User: The site on this target centers on an arginine, carried on a helix close to the edge of a strand. The target is the ferrous iron transporter FeoA-like domain-containing protein from Helicobacter fennelliae, possibly one domain of it: MQTPNTKNTALITLDKCKKNHRYTIASIAIPNESLRERFISMGITKGADFTLLYTSLKNLTYSIQINCSQIALRKNEAKLINVVEKLCPNTIKSSHK
The binder is a 91-residue minibinder, and it is the first template, meaning the best design so far: PPSYSAKKPSKKQYYDFFDLAAKYGFSTHIQQVGNIKTLEIVNVDGRDEDGNHYQIILEVERKGDNAIIRVLKVSPKKVDLAKRLVKILTQ

Predicted starting complex, target first:
Amino acid sequence: MQTPNTKNTALITLDKCKKNHRYTIASIAIPNESLRERFISMGITKGADFTLLYTSLKNLTYSIQINCSQIALRKNEAKLINVVEKLCPNTIKSSHK
Amino acid sequence: PPSYSAKKPSKKQYYDFFDLAAKYGFSTHIQQVGNIKTLEIVNVDGRDEDGNHYQIILEVERKGDNAIIRVLKVSPKKVDLAKRLVKILTQ
Repeated sequence: MQTPNTKNTALITLDKCKKNHRYTIASIAIPNESLRERFISMGITKGADFTLLYTSLKNLTYSIQINCSQIALRKNEAKLINVVEKLCPNTIKSSHK
Repeated sequence: PPSYSAKKPSKKQYYDFFDLAAKYGFSTHIQQVGNIKTLEIVNVDGRDEDGNHYQIILEVERKGDNAIIRVLKVSPKKVDLAKRLVKILTQ
């Protein structure tokens, strides 16, 4: 049976990222040119790597590190950014021997 | 521009700063000025519920355990928010 073209994916939005995990930006749902220009100026572009540093208790902000910049995004901005986690490809699933 | 002397802001003070800004619809971008590791621009940028664009720009210069915080730009309607944001970093 063919799987429909639905995504079986590790692709998530930035608002669902885990603190101190690393990610690569896969795509951005840019709603207008002004936001596009702002994201580009902050280094938020396809292929950029980042680490999630902080999120508040009420998920008001998502602070990320890209190169030498720290960017504090609001949740509605974080939802626009599709990312893939950068995992070690080590395949051992069992936690203990 | 108005300037404030304080102890170097902690990570917690910056996180509280980000949360207050976000509560009022602002995102924050902190960027090092050139190669100067002790000099950063804090750009607070956002839109209100009516879509109007506003900006608050601070400069934070670190000197040992202390810092000088300079207010480089404040949209006129956001002066009170800017004062609250600066207070977070200086207390």
What does the binder do at that arginine, and what else holds it in place?

Advisor: The arginine is target R38, and binder D45 forms a salt bridge with it. Binder helix 1 lays Y15, F18, D19 and A22 along target Y54, T61, S63, Q70, A72 and R74. Binder strand 2 pairs with the target strand, where T28 and I30 make backbone hydrogen bonds to A72 and Q70. Beside them, S27 bonds to E77 and H29 packs against M42 and I71. A structure prediction model produced both the structures and the binding outcomes discussed here; none of them was measured.

User: Evaluate how F18E affects this binder compared with the template.

Advisor: It probably underperforms the template by a wide margin, so F18 stays. F18 sits on helix 1 and packs against target T61, S63, Q70 and A72. The model finds no reliable placement for the variant, so E18 has no contacts to read. A likely reason is that a charged side chain is a poor substitute for an aromatic ring in a packed spot.

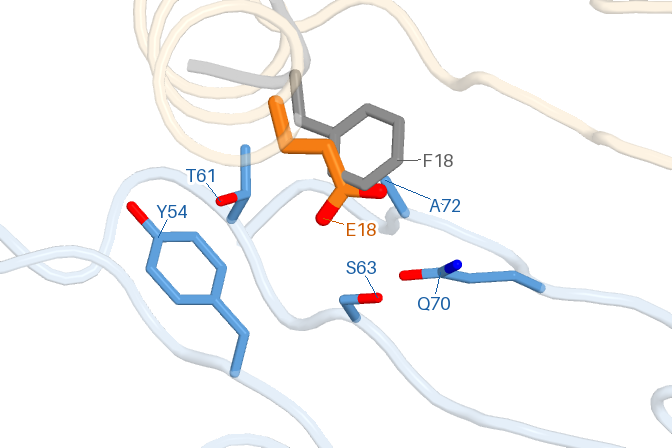
F18E laid onto the earlier design's pose, with the old side chain gray, the new one orange, and target Y54, T61, S63, Q70 and A72 blue. Only one of the repeated predictions is pictured each time, with dashes for its possible hydrogen bonds; the text counts only contacts that most of the models share.

User: Does the D19E variant retain less affinity for the target than the template?

Advisor: Yes, it is predicted to retain far less, and D19 stays. On helix 1, D19 hydrogen-bonds to target Y54 and T61 and also packs against Y54. E19 bonds to target S56 instead, while binder Q31 gains packing on S69. The charge is unchanged, so the extra length of glutamate probably matters, carrying the acid away from its original partners.

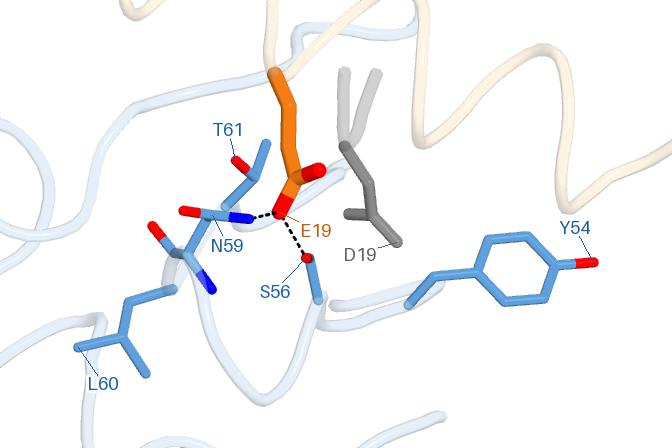
D19E beside target Y54, S56, N59, L60 and T61.

User: Would you keep the variant that combines Y15W and F18L, or drop it?

Advisor: Drop it; predicted binding suffers badly. Both residues are on helix 1, with Y15 packing on target Y54 and F18 on T61, S63, Q70 and A72. The model cannot settle on a pose for the pair. Leucine keeps position 18 greasy but is smaller and not aromatic, which may cost packing. With two substitutions made together, neither can be blamed alone.

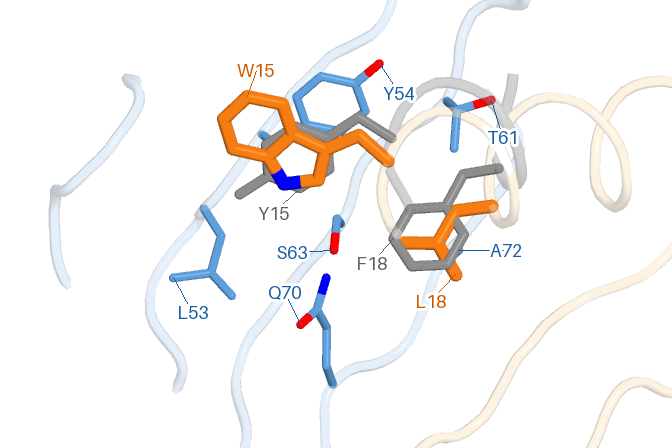
Y15W and F18L near target L53, Y54, T61, S63, Q70 and A72.

User: Evaluate how S27E affects the binder compared with the template.

Advisor: It probably underperforms the template, by a clear margin though not a drastic one. S27 starts strand 2 and hydrogen-bonds to target E77. E27 gains a salt bridge with target R38, but it also sits near E77, which carries the same negative charge. That repulsion may outweigh the new attraction. The template still has S27.

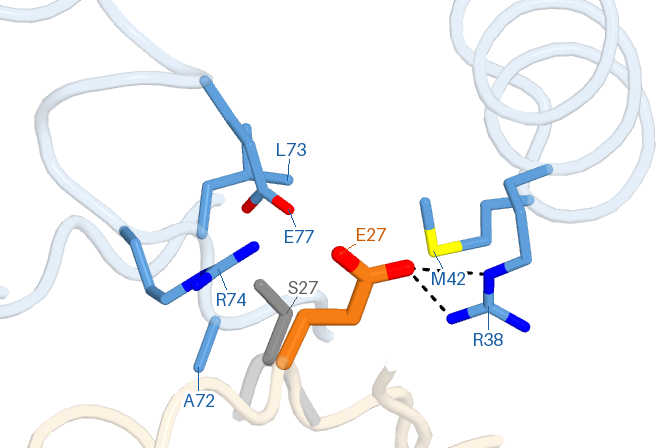
S27E among target R38, M42, A72, L73, R74 and E77.

User: Does the variant with G25N and F26I retain less affinity than the template?

Advisor: Yes, far less by prediction, so both original residues stay. They sit in the loop before strand 2. The backbone of G25 hydrogen-bonds to target R74, while F26 makes only slight contact with the same arginine. The variant has no dependable modelled pose. Glycine is unusually flexible, and asparagine may not let the loop take the same shape, but F26I changed too, so the cause stays open.

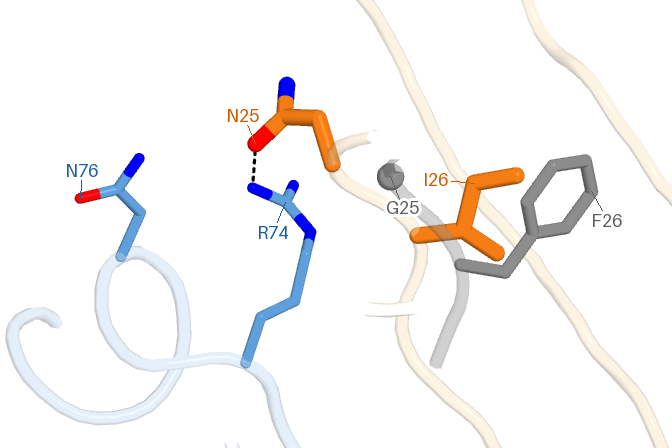
G25N and F26I near target R74 and N76.

User: Would you keep the variant with H29L and Q55V, or drop it?

Advisor: Keep it; predicted binding improves clearly. In strand 2, H29 packs on target M42 and I71, and L29 packs on the same two residues. Leucine is the more hydrophobic side chain, which probably suits these greasy neighbors better. Q55, in strand 4, has no lasting contact with the target before or after the change, but its share cannot be separated. Both L29 and V55 now belong to the template.

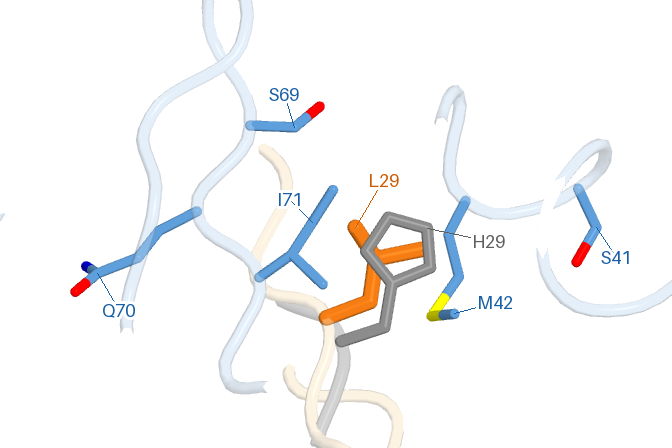
H29L with target S41, M42, S69, Q70 and I71.

User: Evaluate how I30K affects the binder compared with this new template.

Advisor: It probably outperforms the template by a wide margin, and K30 is carried forward with L29 and V55. I30 meets target Q70 through a backbone hydrogen bond in strand 2. K30 keeps that bond, adds another to Q70 and packs against it, so a long polar side chain seems to suit this polar neighbor. Other contacts shift as well. A22 now packs on target T61 and the backbones of S27 and E40 bond to R38, while F18 loses S63, S27 loses E77 and L29 loses I71.

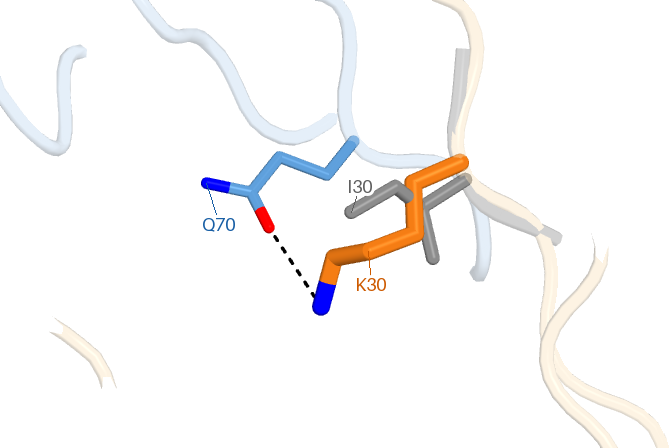
I30K facing target Q70.

User: Does the variant with L29P and Q32F retain less affinity than the template?

Advisor: Yes, it is predicted to retain far less, so L29 and Q32 stay. Both are in strand 2, where L29 packs on target M42 and Q32 only grazes C68. No trustworthy pose emerges for the variant. Proline lacks the backbone hydrogen that strands use for pairing, a plausible source of trouble, though the bulky F32 could also contribute.

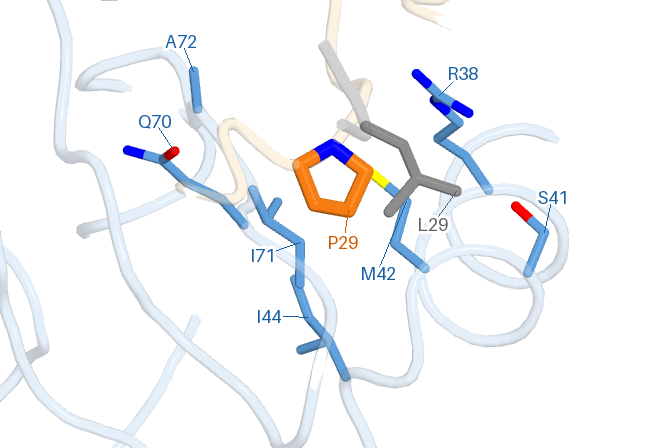
L29P laid onto the earlier design's pose, near target R38, S41, M42, I44, Q70, I71 and A72.

User: Would you keep the variant with G25Q and R47Y, or drop it?

Advisor: Drop it; predicted binding falls steeply. Two loop contacts are at stake: the backbone hydrogen bond from G25 to target R74, and the hydrogen bond from R47 to target S34. The model gives no clear pose in which to look for either. Glutamine is less flexible than glycine, and tyrosine lacks arginine's charge, but the pair does not show which change matters.

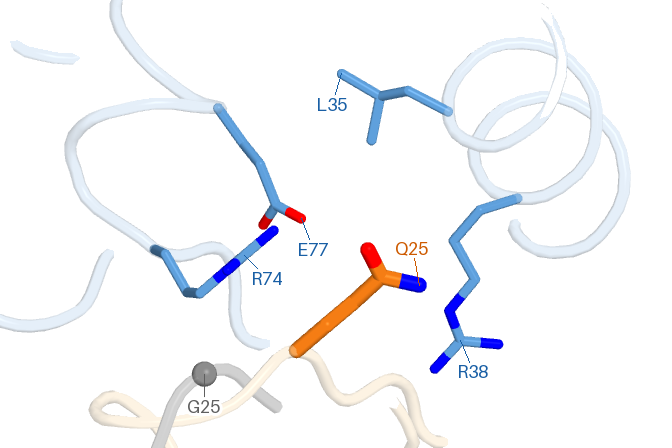
G25Q laid onto the earlier design's pose, with target L35, R38, R74 and E77.

User: Evaluate how L29E together with I36L affects the binder.

Advisor: It probably underperforms the template by a wide margin, and L29 and I36 stay. Yet E29 looks busier than L29: it packs on target M42, S69 and I71 and hydrogen-bonds to S69, where L29 packs only on M42. One likely cost is placing a charge against greasy M42 and I71. E40 also loses its backbone bond to target R38. I36L, in strand 3, has no lasting target contact, but its effect is not isolated.

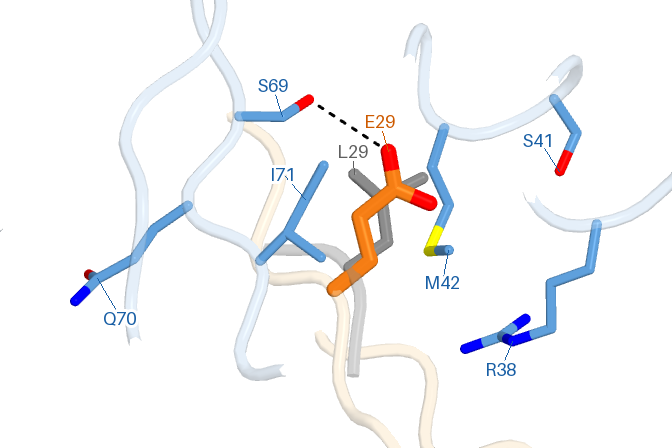
L29E among target R38, S41, M42, S69, Q70 and I71.

User: Does the variant with F26W and H53W retain less affinity than the template?

Advisor: Yes, far less by prediction, and neither tryptophan is carried forward. Both positions lie in loops. F26 has only a marginal contact with target R74, whereas H53 hydrogen-bonds to target S34. The variant's pose is too uncertain to interpret. Two larger side chains may crowd these loops, but the contacts cannot confirm that or separate the two.

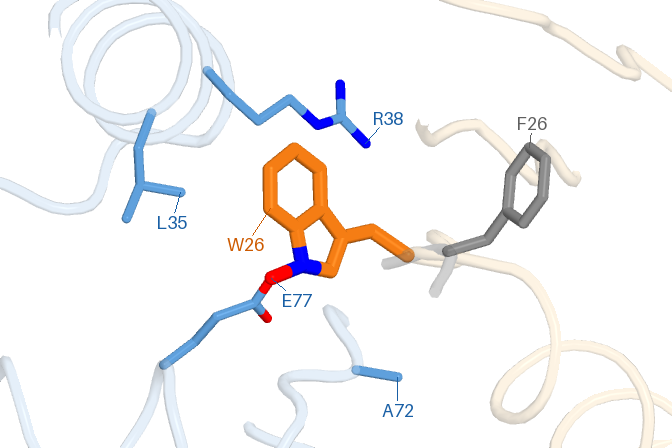
F26W near target L35, R38, A72 and E77.

User: Would you keep the variant with T28W and Q31T, or drop it?

Advisor: Drop it; predicted binding suffers heavily. In strand 2, T28 pairs backbone to backbone with target A72, and Q31 hydrogen-bonds to target S69. The model offers no firm pose with W28 and T31. Threonine is shorter than glutamine and may not reach S69, while tryptophan adds much bulk at the pairing strand. Either could be responsible.

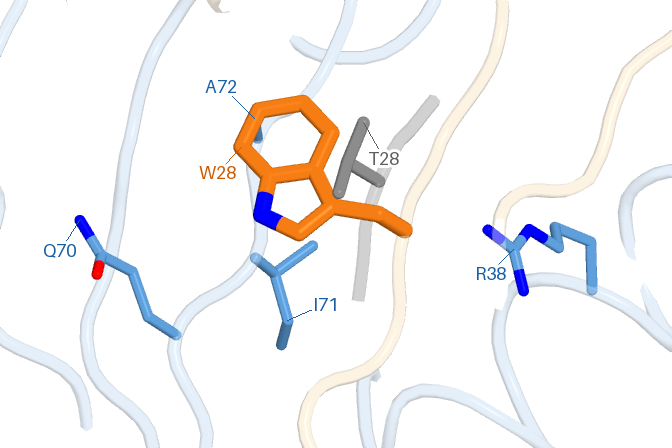
T28W laid onto the earlier design's pose, beside target R38, Q70, I71 and A72.

User: Evaluate how A22Y together with V42G affects the binder.

Advisor: It probably underperforms the template by a wide margin, so A22 and V42 stay. A22, on helix 1, packs against target T61, and V42, in strand 3, packs against target R38. The variant cannot be placed with confidence. Tyrosine is much larger than alanine, and glycine has no side chain to pack on R38, so both changes are suspects.

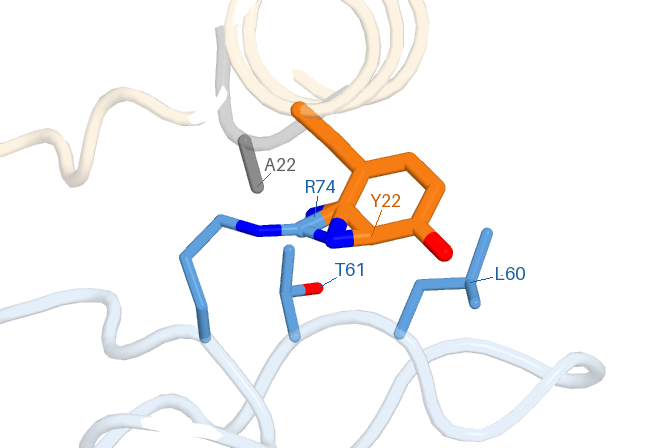
A22Y near target L60, T61 and R74.

User: Does the variant with L29F and R47N retain less affinity than the template?

Advisor: Yes, it is predicted to retain far less, and both original residues stay. F29 packs on target M42, S69 and I71, more partners than L29 has. N47, however, loses R47's hydrogen bond to target S34, probably because asparagine is shorter. Around R38, D45 gains a salt bridge while E40 loses one. The added packing does not rescue the variant, and the two substitutions cannot be untangled.

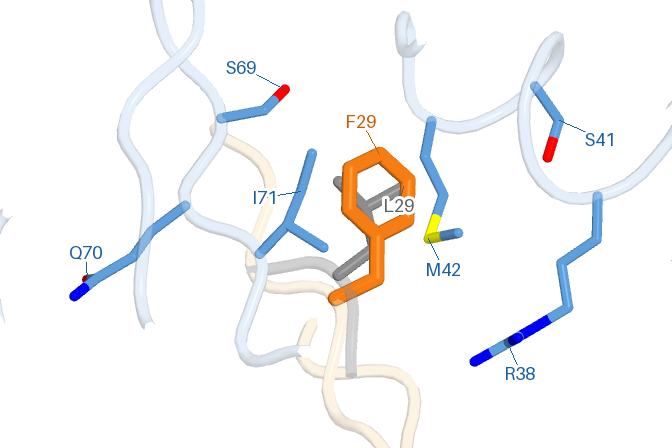
L29F with target R38, S41, M42, S69, Q70 and I71.

User: Would you keep the variant with Q31E and D45Y, or drop it?

Advisor: Drop it; predicted binding drops sharply. E31 keeps the hydrogen bond to target S69 and packs on it too, so that contact gives no sign of harm. In the template, loop residue D45 forms a salt bridge with target R74. Y45 packs on R38 and M42 instead, and an uncharged tyrosine cannot replace that bridge. This may explain the loss, though Q31E is not cleared.

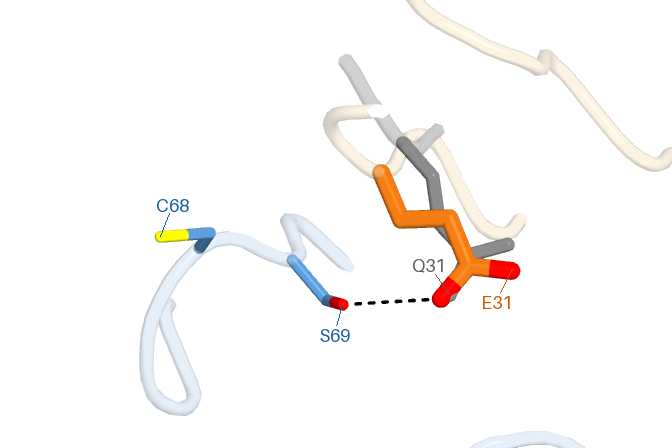
Q31E near target C68 and S69.

User: Evaluate how Y15W together with L29Q affects the binder.

Advisor: It probably underperforms the template by a wide margin, leaving Y15 and L29 in place. W15 still packs on target Y54. Q29 packs on M42 and I71 and hydrogen-bonds to S69, so local contacts hold or even grow. V44 does lose its packing on target L35. The contacts do not really explain so large a drop, and it cannot be assigned to either substitution.

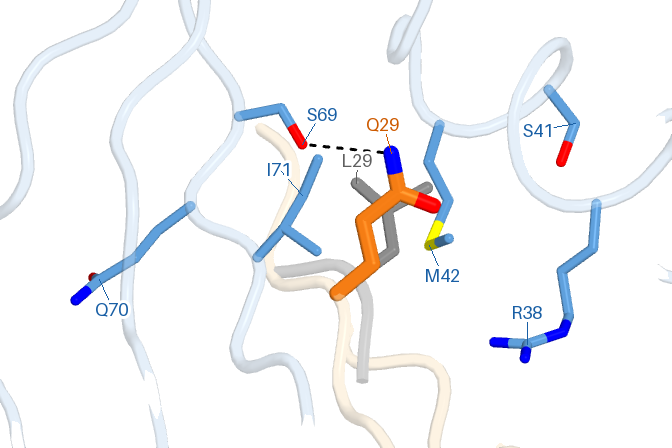
L29Q among target R38, S41, M42, S69, Q70 and I71.

User: Does the variant with G25N and V42Y retain less affinity than the template?

Advisor: Yes, far less by prediction, so G25 and V42 remain. At stake are the backbone hydrogen bond from G25 to target R74 and the packing of V42 on target R38. Neither can be followed, because the variant's pose is unclear. Lost flexibility at position 25 and extra bulk at position 42 are both possible causes.

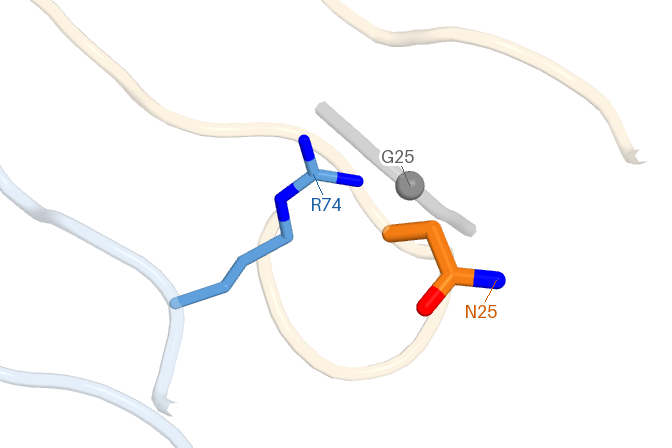
G25N beside target R74.

User: Would you keep the K30Q variant, or drop it?

Advisor: Drop it; predicted binding suffers greatly, and K30 stays. This substitution stands alone, so the effect belongs to position 30. Q30 keeps both hydrogen bonds to target Q70, including the backbone one, but no longer packs against it. Glutamine is shorter than lysine and uncharged; the lost reach probably matters, and the lost charge may too.

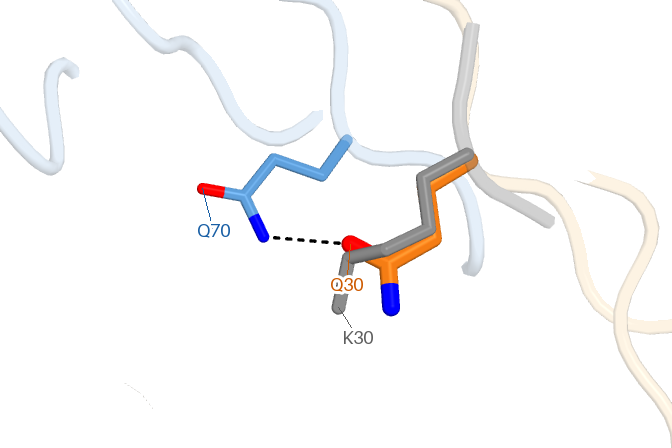
K30Q facing target Q70.

User: Evaluate how D19M affects the binder compared with the template.

Advisor: It probably underperforms the template by a wide margin, and D19 stays. In the template, D19 hydrogen-bonds to target T61. M19 packs on target S56 instead, Y15 also moves onto S56, and A22 loses its packing on T61. Methionine has no charge and cannot replace the acid's hydrogen bond, the likeliest reason for the drop.

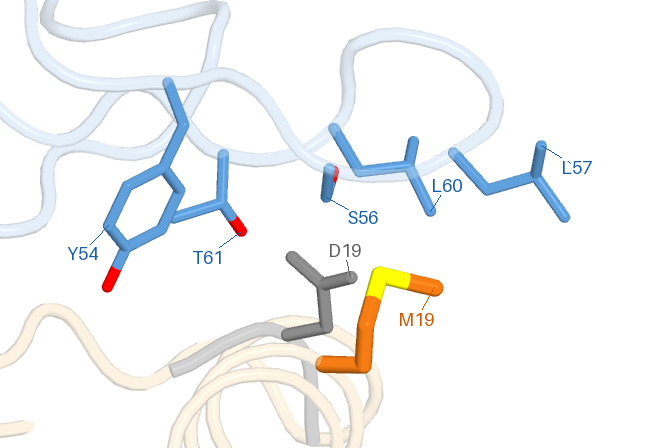
D19M near target Y54, S56, L57, L60 and T61.

User: Which design is best overall, and what does this target want from a binder?

Advisor: The best is the starting design plus H29L, Q55V and I30K, predicted to bind far better than the start: PPSYSAKKPSKKQYYDFFDLAAKYGFSTLKQQVGNIKTLEIVNVDGRDEDGNHYVIILEVERKGDNAIIRVLKVSPKKVDLAKRLVKILTQ

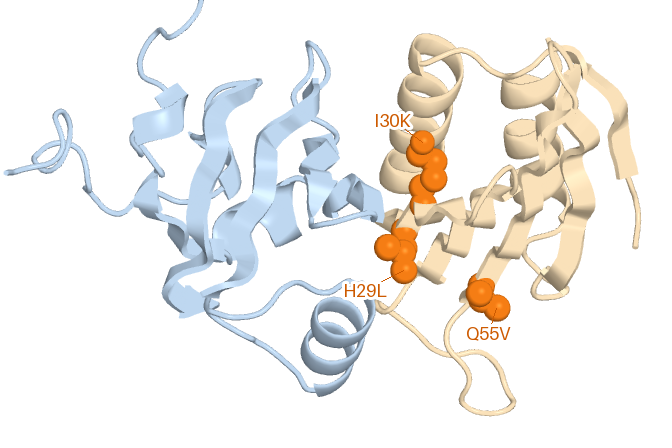
The whole complex, target pale blue and binder pale orange, with the side chains at positions 29, 30 and 55 as orange spheres.

Advisor: The clearest lessons come from substitutions tested alone. At position 30, the predictions favor lysine over both isoleucine and glutamine, facing target Q70. At 19 they favor aspartate, since neither a longer acid nor methionine keeps its bond to T61. At 18 they favor phenylalanine against Q70 and A72 and disfavor a charge; leucine also fared badly, but alongside Y15W. At 27 they favor small, polar serine near R38 over glutamate, which comes too close to E77.

Other lessons are less certain, because the substitutions came in pairs. Leucine at 29 looks best against M42: proline, glutamate, phenylalanine and glutamine all lose there, even when they gain contacts. Glycine at 25 looks worth keeping for the loop that meets R74. Y15, A22, T28, Q31, V42, D45, R47 and H53 also touch the target, and no tested change to them helped, but none was tried alone.

So the predictions favor keeping the strand pairing with Q70 and A72, and acids placed to meet R38 and R74 without crowding E77. They advise against judging a variant by its number of contacts.